# Designing a nanobody against an XRE-family HTH domain

The target is a DNA-binding transcriptional regulator with an XRE-family HTH domain, from Pilibacter termitis.

Target sequence: MDEQLVRKLRVESGISQRKMAEKVFVSRTTYQKFERGEYDPPISFIKRVAEVLQVDYNLLVSSSVRKNDIEKVLTTPLSYHGEELNANEKLKISIFIRLLKGQVSEKDYFLNLLQEA

Starting nanobody, numbered sequentially along the chain: QVQLQESGGGLVQAGESLRLSCAASGGTISDYTMGWFRQAPGKEREFVASISRSDGSTYAMDFVKGRFTISRDNSKNTLYLQMNSLKPEDTAVYYCAARDDSSGSDGPDDPAYWGQGTQVTVSS

Backbone model:
């Protein structure tokens, strides 16, 4: 559970801890423990928080839980502002993520871009 | 010690409406955040909707949003769930529940006070 992201999104939404606890039907003390990382909540709680914050609950699942693999997501139909991404665009996204993660050197990144001309 | 008693369940056709009531005694419902849960056969109990103690604002889960409305009447010490456009998947035992801010020991699906439940059956 990504408690820091939940706190950030809650504060950005203008929702107090007391108000969030009431919305998701827990005591304020239990909610405060959750945001401090002192409570490992059931998935039902995570889903309620996600709905209040209007995010996919998978974004709130902790980094220790399997997150969606971006390479697998890129094999599905995806759109940007209503326009579907084509295979070439998905490939460029994948390579750029590898660069950001240090899995591809800058040299190899630019060589890949030149080969796609 | 608040005690909760649900009523208003029954058998209805898909697309019809039903209003559940939860009468409270031994405590004042405005002192609690009130909620509705439901449990279908063979499934875990699930949260449906809540009404806030502090300001009376409501929240409903997406699977019932726009169809179910939680409300309360403090003069009658009664919580309501108005259920519209009912579907067969809404078939369940419906429970009202109460929670205050003082409990730090309860889990999110284990509030301090529960009613006994009322059966709602929606036929296709």
């Amino acid at each position: 559970m990504d408690e820091q992201l939940v706190r950030k999104l809650r504060v950005e939404s203008g929702i107090s801890q007391r108000k969030m606890a009431e919305k998701v039907f827990v005591s304020r003390t239990t909610y405060q423990k959750f945001e401090r990382g002192e409570y490992d909540p059931p998935i039902s709680f995570i889903k309620r928080v996600a709905e209040v914050l209007q995010v996919d609950y998978n974004l709130l699942v902790s980094s220790s839980v399997r997150k969606n693999d971006i390479e697998k997501v890129l094999t599905t139909p995806l759109s940007y502002h209503g326009e579907e991404l084509n295979a070439n665009e998905k490939l460029k996204i994948s390579i750029f993520i590898r660069l950001l993660k240090g899995q591809v050197s800058e040299k190899d990144y630019f060589l890949n871009l030149l080969q796609e001309a | 010690q608040v005690q909760l008693q649900e009523s208003g369940g029954g058998l209805v056709q898909a697309g019809e409406s039903l209003r559940l009531s939860c009468a409270a005694s031994g405590g004042t419902i405005s002192d609690y955040t009130m909620g509705w849960f439901r449990q279908a056969p063979g499934k875990e109990r699930e949260f449906v909707a809540s009404i806030s103690r502090s300001d009376g604002s409501t929240y409903a889960m997406d699977f019932v949003k726009g169809r179910f409305t939680i409300s309360r009447d403090n003069s009658k010490n009664t919580l309501y769930l108005q259920m519209n456009s009912l579907k067969p998947e809404d078939t369940a035992v419906y429970y009202c529940a109460a929670r205050d801010d003082s409990s730090g020991s309860d889990g999110p699906d284990d509030p301090a006070y529960w009613g006994q439940g009322t059966q709602v059956t929606v036929s296709s």

All structures and binding effects described here are computed predictions, not measurements.

## CDR2 and the target's charged side chains

The mutant S52Y with Y59W shows essentially no change in predicted affinity from the starting design, which remains the reference, the best design so far. In CDR2, Y52 trades the serine's hydrogen bond to target E22 for packing against K19, E22 and K23. W59 still lies against target E51 and V52 but lacks the tyrosine's hydrogen bond to E51. Gains and losses may be cancelling.

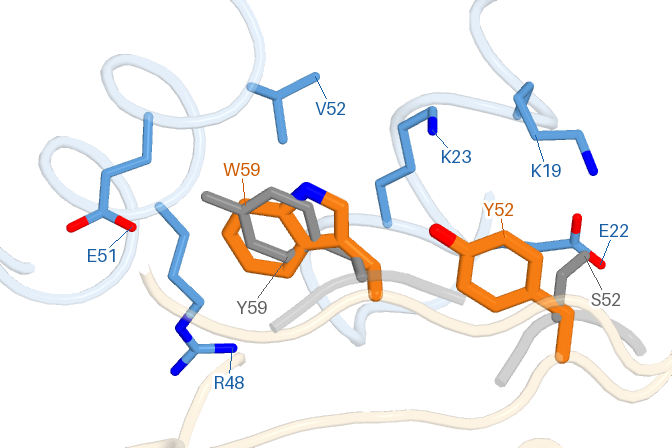
S52Y and Y59W near target K19, E22, K23, E51 and V52, with old side chains gray, new ones orange and target residues blue. The close-ups each come from a single predicted structure, whose polar contacts are dashed; the text goes by what most predictions agree on, which may be fewer bonds.

Two swaps are made to the binder, D55Y and P108A, and the predicted outcome is a steep decline. D55 in CDR2 forms a salt bridge with target K19, which tyrosine cannot replace. P108 in CDR3 rests on target V26, P42 and F45, and alanine offers less nonpolar surface. The mutant cannot be placed reliably on the target, so either loss could be responsible.

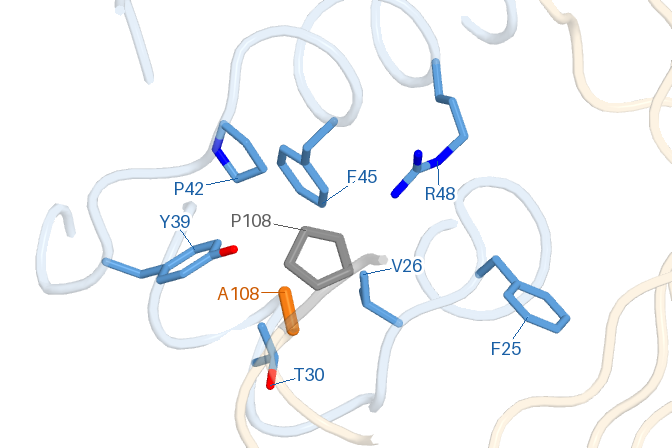
P108A beside target F25, V26, P42, F45 and R48.

The modelled affinity of S52R with S54D comes out far behind the reference. Both CDR2 serines hydrogen-bond to target E22. Aspartate would face that glutamate with a like charge, and arginine would bring a long positive side chain near target K19. These are plausible strains, but the mutant's binding geometry is unresolved.

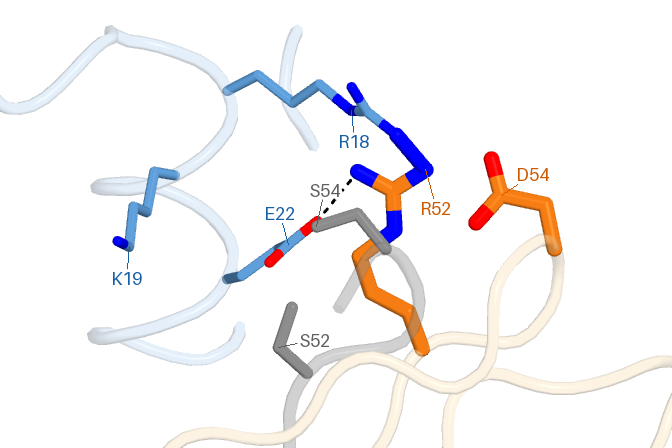
S52R and S54D with target R18, K19 and E22.

## CDR3 and the surface around target F25

For G104N, the expected engagement of the target is about the same, and the swap is not kept. G104 in CDR3 only skims target S27, T29, T30 and K33, and asparagine finds no lasting partner. Binder D106 loses its backbone hydrogen bond to target T30 at little apparent cost, suggesting that this stretch contributes little.

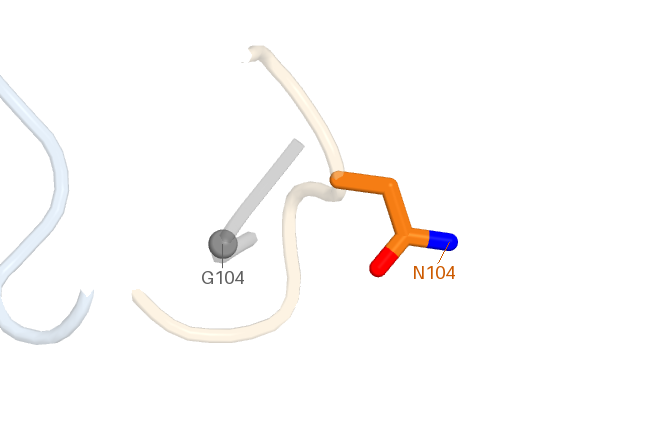
G104N, with the old binder laid onto the new pose and no target residue close enough to draw.

The mutant R99W with D109Q brings a large loss in predicted affinity and yields no dependable model of the complex. In the reference, CDR3 residue R99 lies along target F25 and V26 and hydrogen-bonds to the F25 backbone. D109 bonds to target S44 and pairs with R48. Rigid tryptophan may not fit where flexible arginine does, while glutamine gives up the negative charge.

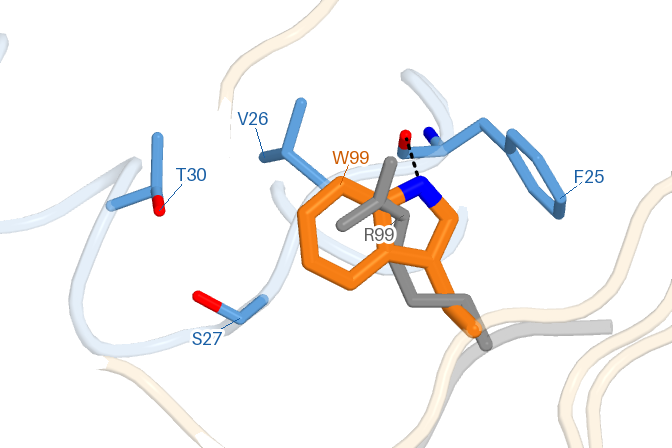
R99W near target F25, V26, S27 and T30.

## Charge pairs and the residues flanking them

With D55Q and D101E in the binder, computed binding declines sharply. D55 pairs with target K19, and D101 in CDR3 pairs with R18 and touches R28. Glutamine removes one charge, whereas glutamate keeps the other but extends it by a carbon. No clear pose emerges. Both mutants lacking D55 fare badly, which hints that its salt bridge matters, although each carries a second swap.

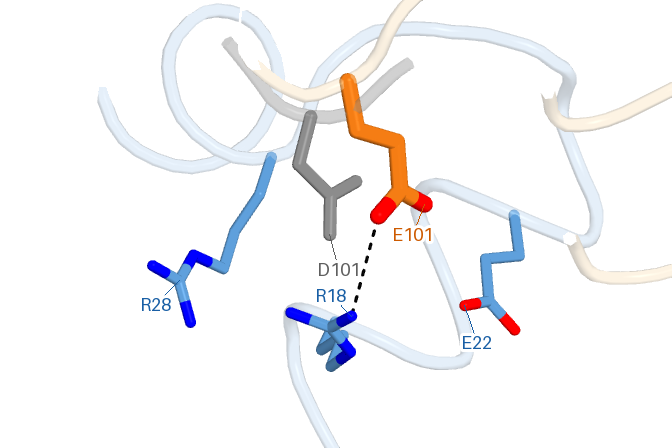
D101E with target R18, E22 and R28.

The predicted affinity of S57N with D109R falls behind the reference. S57 in CDR2 hydrogen-bonds to target K19, and asparagine would alter the reach of that bond. Arginine at 109 reverses the charge facing target R48, so repulsion is a reasonable suspect. The placement of the mutant is uncertain, however, and neither swap is tested alone.

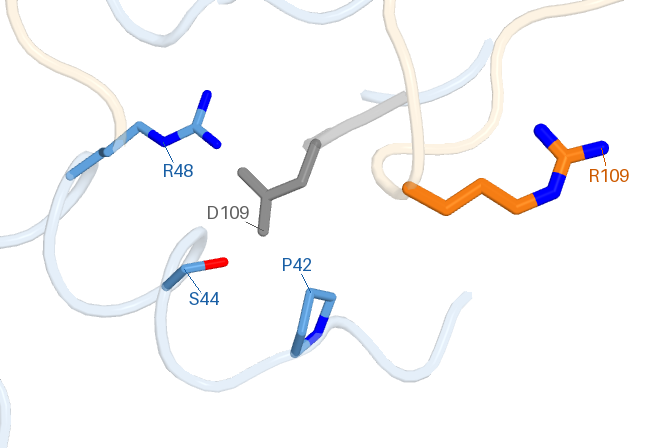
D109R laid onto the earlier design's pose, beside target P42, S44 and R48.

The outcome of S54G with P111Y is a large loss in modelled engagement. Glycine removes the hydroxyl that bonds to target E22. In CDR3, tyrosine replaces a compact proline lying against target F25, which could crowd that ring or reshape the loop. Without a trustworthy pose, the two effects cannot be separated.

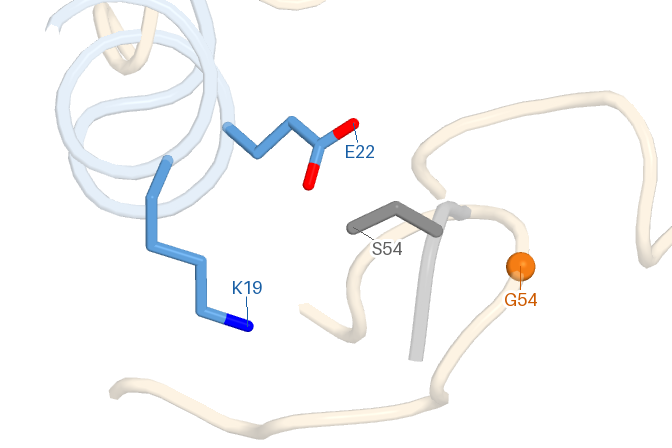
S54G laid onto the earlier design's pose, near target K19 and E22.

## The aromatic positions of CDR2

The mutant S57G with Y59W shows a gain in predicted affinity and becomes the reference. Glycine gives up the hydrogen bond to target K19 and makes no persistent contact. W59 loses the bond to target E51 but now spans K23 as well as E51 and V52. A broad indole ring can cover the nonpolar stems of lysine and glutamate, and glycine may let the loop accommodate it. The gain comes even though binder D55 now sits close to the like charge of target E22.

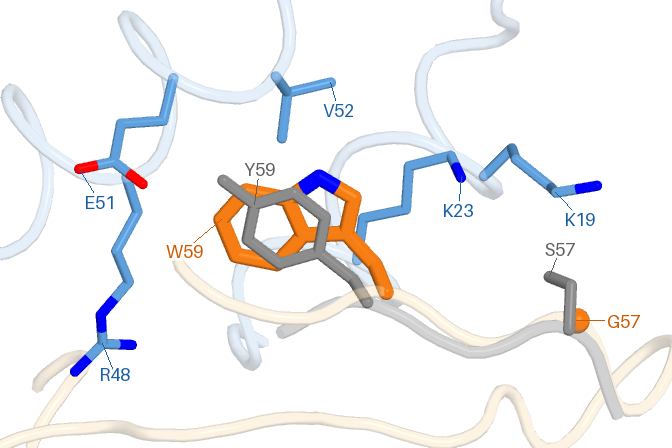
S57G and Y59W with target K19, K23, R48, E51 and V52.

A single reversal is made, W59Y, and the computed outcome is a decline. Tyrosine touches the same target residues, K23, E51 and V52, and even restores the hydrogen bond to E51. This comparison isolates position 59: with G57 present, tryptophan is preferred and stays. Its larger surface is probably worth more than an exposed hydrogen bond that competes with water.

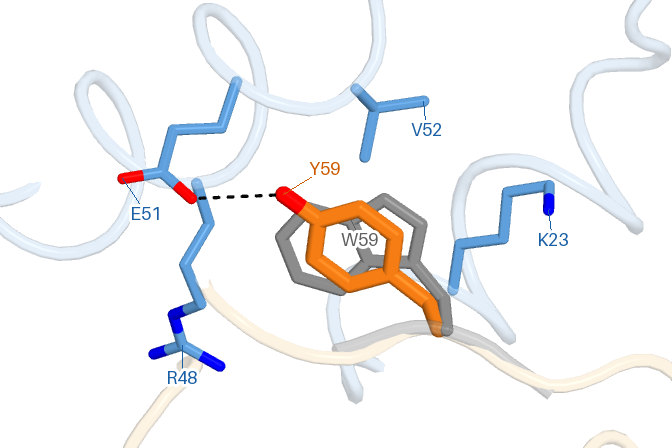
W59Y against target K23, R48, E51 and V52.

The expected affinity of S52Y with G104N comes out ahead, making this mutant the new reference. S52 has been touching only target E22, whereas Y52 lies across K19, E22 and K23 and hydrogen-bonds to K23. Its neighbours gain hydrogen bonds too: binder S50 to the E22 backbone, the R53 backbone to E22, and S54 to K19. The close approach of binder D55 to E22 disappears.

Position 104 has no stable contact before or after, so the contacts point toward Y52, though the swaps are not separated here. Both have appeared earlier in mutants that made no predicted difference, which suggests that their value depends on the surrounding sequence.

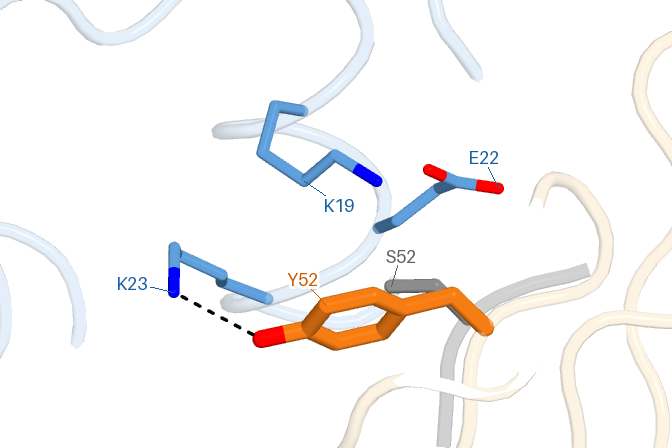
S52Y alongside target K19, E22 and K23.

## CDR1 and the rim of the F25 site

For G35K with S50T, predicted engagement drops steeply, and no convincing complex is found. G35 in CDR1 just grazes target F25, so a long, charged lysine may intrude on the space that ring occupies. S50 in CDR2 hydrogen-bonds to the backbone of target E22 and K23. Threonine keeps the hydroxyl, but its added methyl could disturb that close fit.

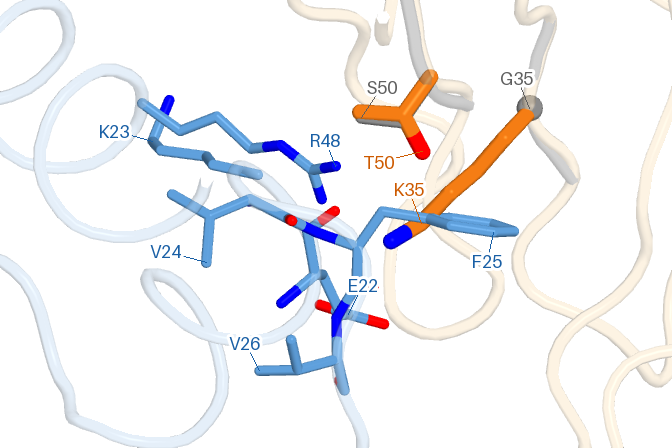
G35K and S50T laid onto the earlier design's pose, near target E22, K23, V24 and F25.

The mutant T33G shows a gain in modelled affinity and takes over as the reference. T33 in CDR1 rests against target F25, while glycine scarcely reaches it. Meanwhile, binder R99 moves its hydrogen bond from the backbone of target F25 to that of V26. Removing the branched side chain may let the surrounding residues settle better, though the contacts alone do not establish why less packing helps.

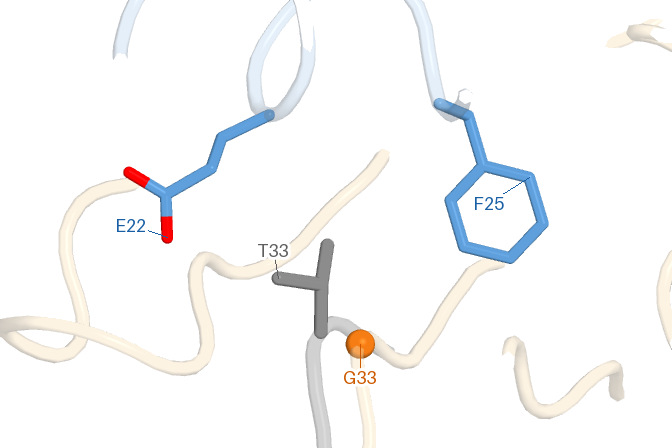
T33G beside target E22 and F25.

## Polar side chains in CDR2 and CDR3

The binder receives S54H and D101S, and the predicted result is a severe decline. In the reference, S54 hydrogen-bonds to target K19 and E22, and its backbone also bonds to E22. Histidine keeps only a glancing contact with E22. Binder R53 loses its backbone bond to E22, and D55 again approaches that negative charge.

D101 by now merely brushes target V26 and S27, and serine holds no regular contact there. Disruption of the CDR2 network is therefore the likelier cause, although the swaps come together.

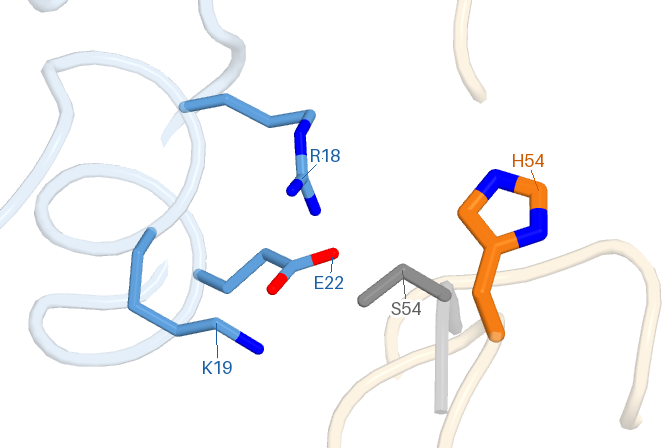
S54H with target R18, K19 and E22.

The computed affinity of N104D comes out about even with the reference, so N104 stays. Asparagine makes only faint contact with target T29, while aspartate forms a salt bridge with target K33. An exposed charge pair on a flexible loop may barely repay the cost of shedding water and restricting motion.

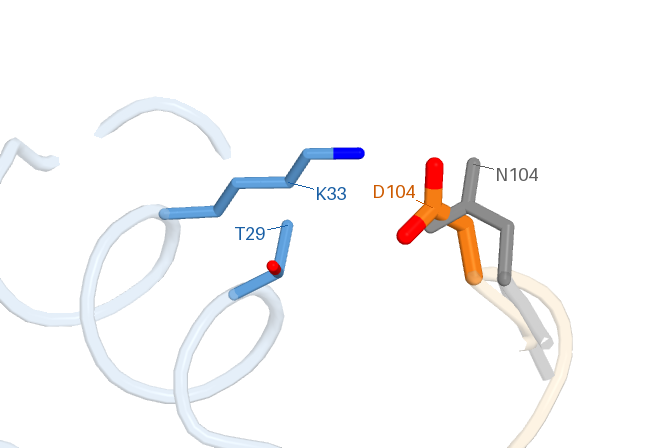
N104D near target T29 and K33.

## What the target wants from a binder

The best design overall carries T33G, S52Y, S57G, Y59W and G104N. It is predicted to bind far better than the starting nanobody, and its interface is modelled with confidence.

Final sequence: QVQLQESGGGLVQAGESLRLSCAASGGTISDYGMGWFRQAPGKEREFVASIYRSDGGTWAMDFVKGRFTISRDNSKNTLYLQMNSLKPEDTAVYYCAARDDSSNSDGPDDPAYWGQGTQVTVSS

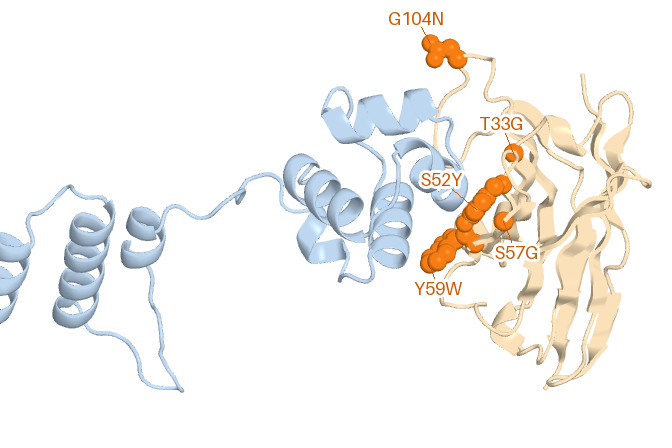
The whole final complex, with the target pale blue, the binder pale orange and side chains that differ from the start as orange spheres.

The predictions favor a close enclosure for target F25, formed by binder framework residues F37 and F47 together with S50, A97, R99 and P111. Glycine is preferred at binder position 33. P108 extends the nonpolar contact to target V26, F34, P42 and F45.

Along target K19, E22 and K23, they favor a CDR2 that combines aromatic surface with small hydrogen-bonding groups. Y52 covers the side chains, S50 and S54 supply hydroxyls, and W59, in the company of G57, reaches across to target E51 and V52. Acidic D55 and D109 meet target K19 and R48, respectively.

The models argue against added bulk near target F25, replacing S54, or removing either of those two binder charges, although all of that evidence comes from paired swaps. Position 104 tolerates glycine, asparagine and aspartate, and even a new salt bridge there brings no clear predicted benefit.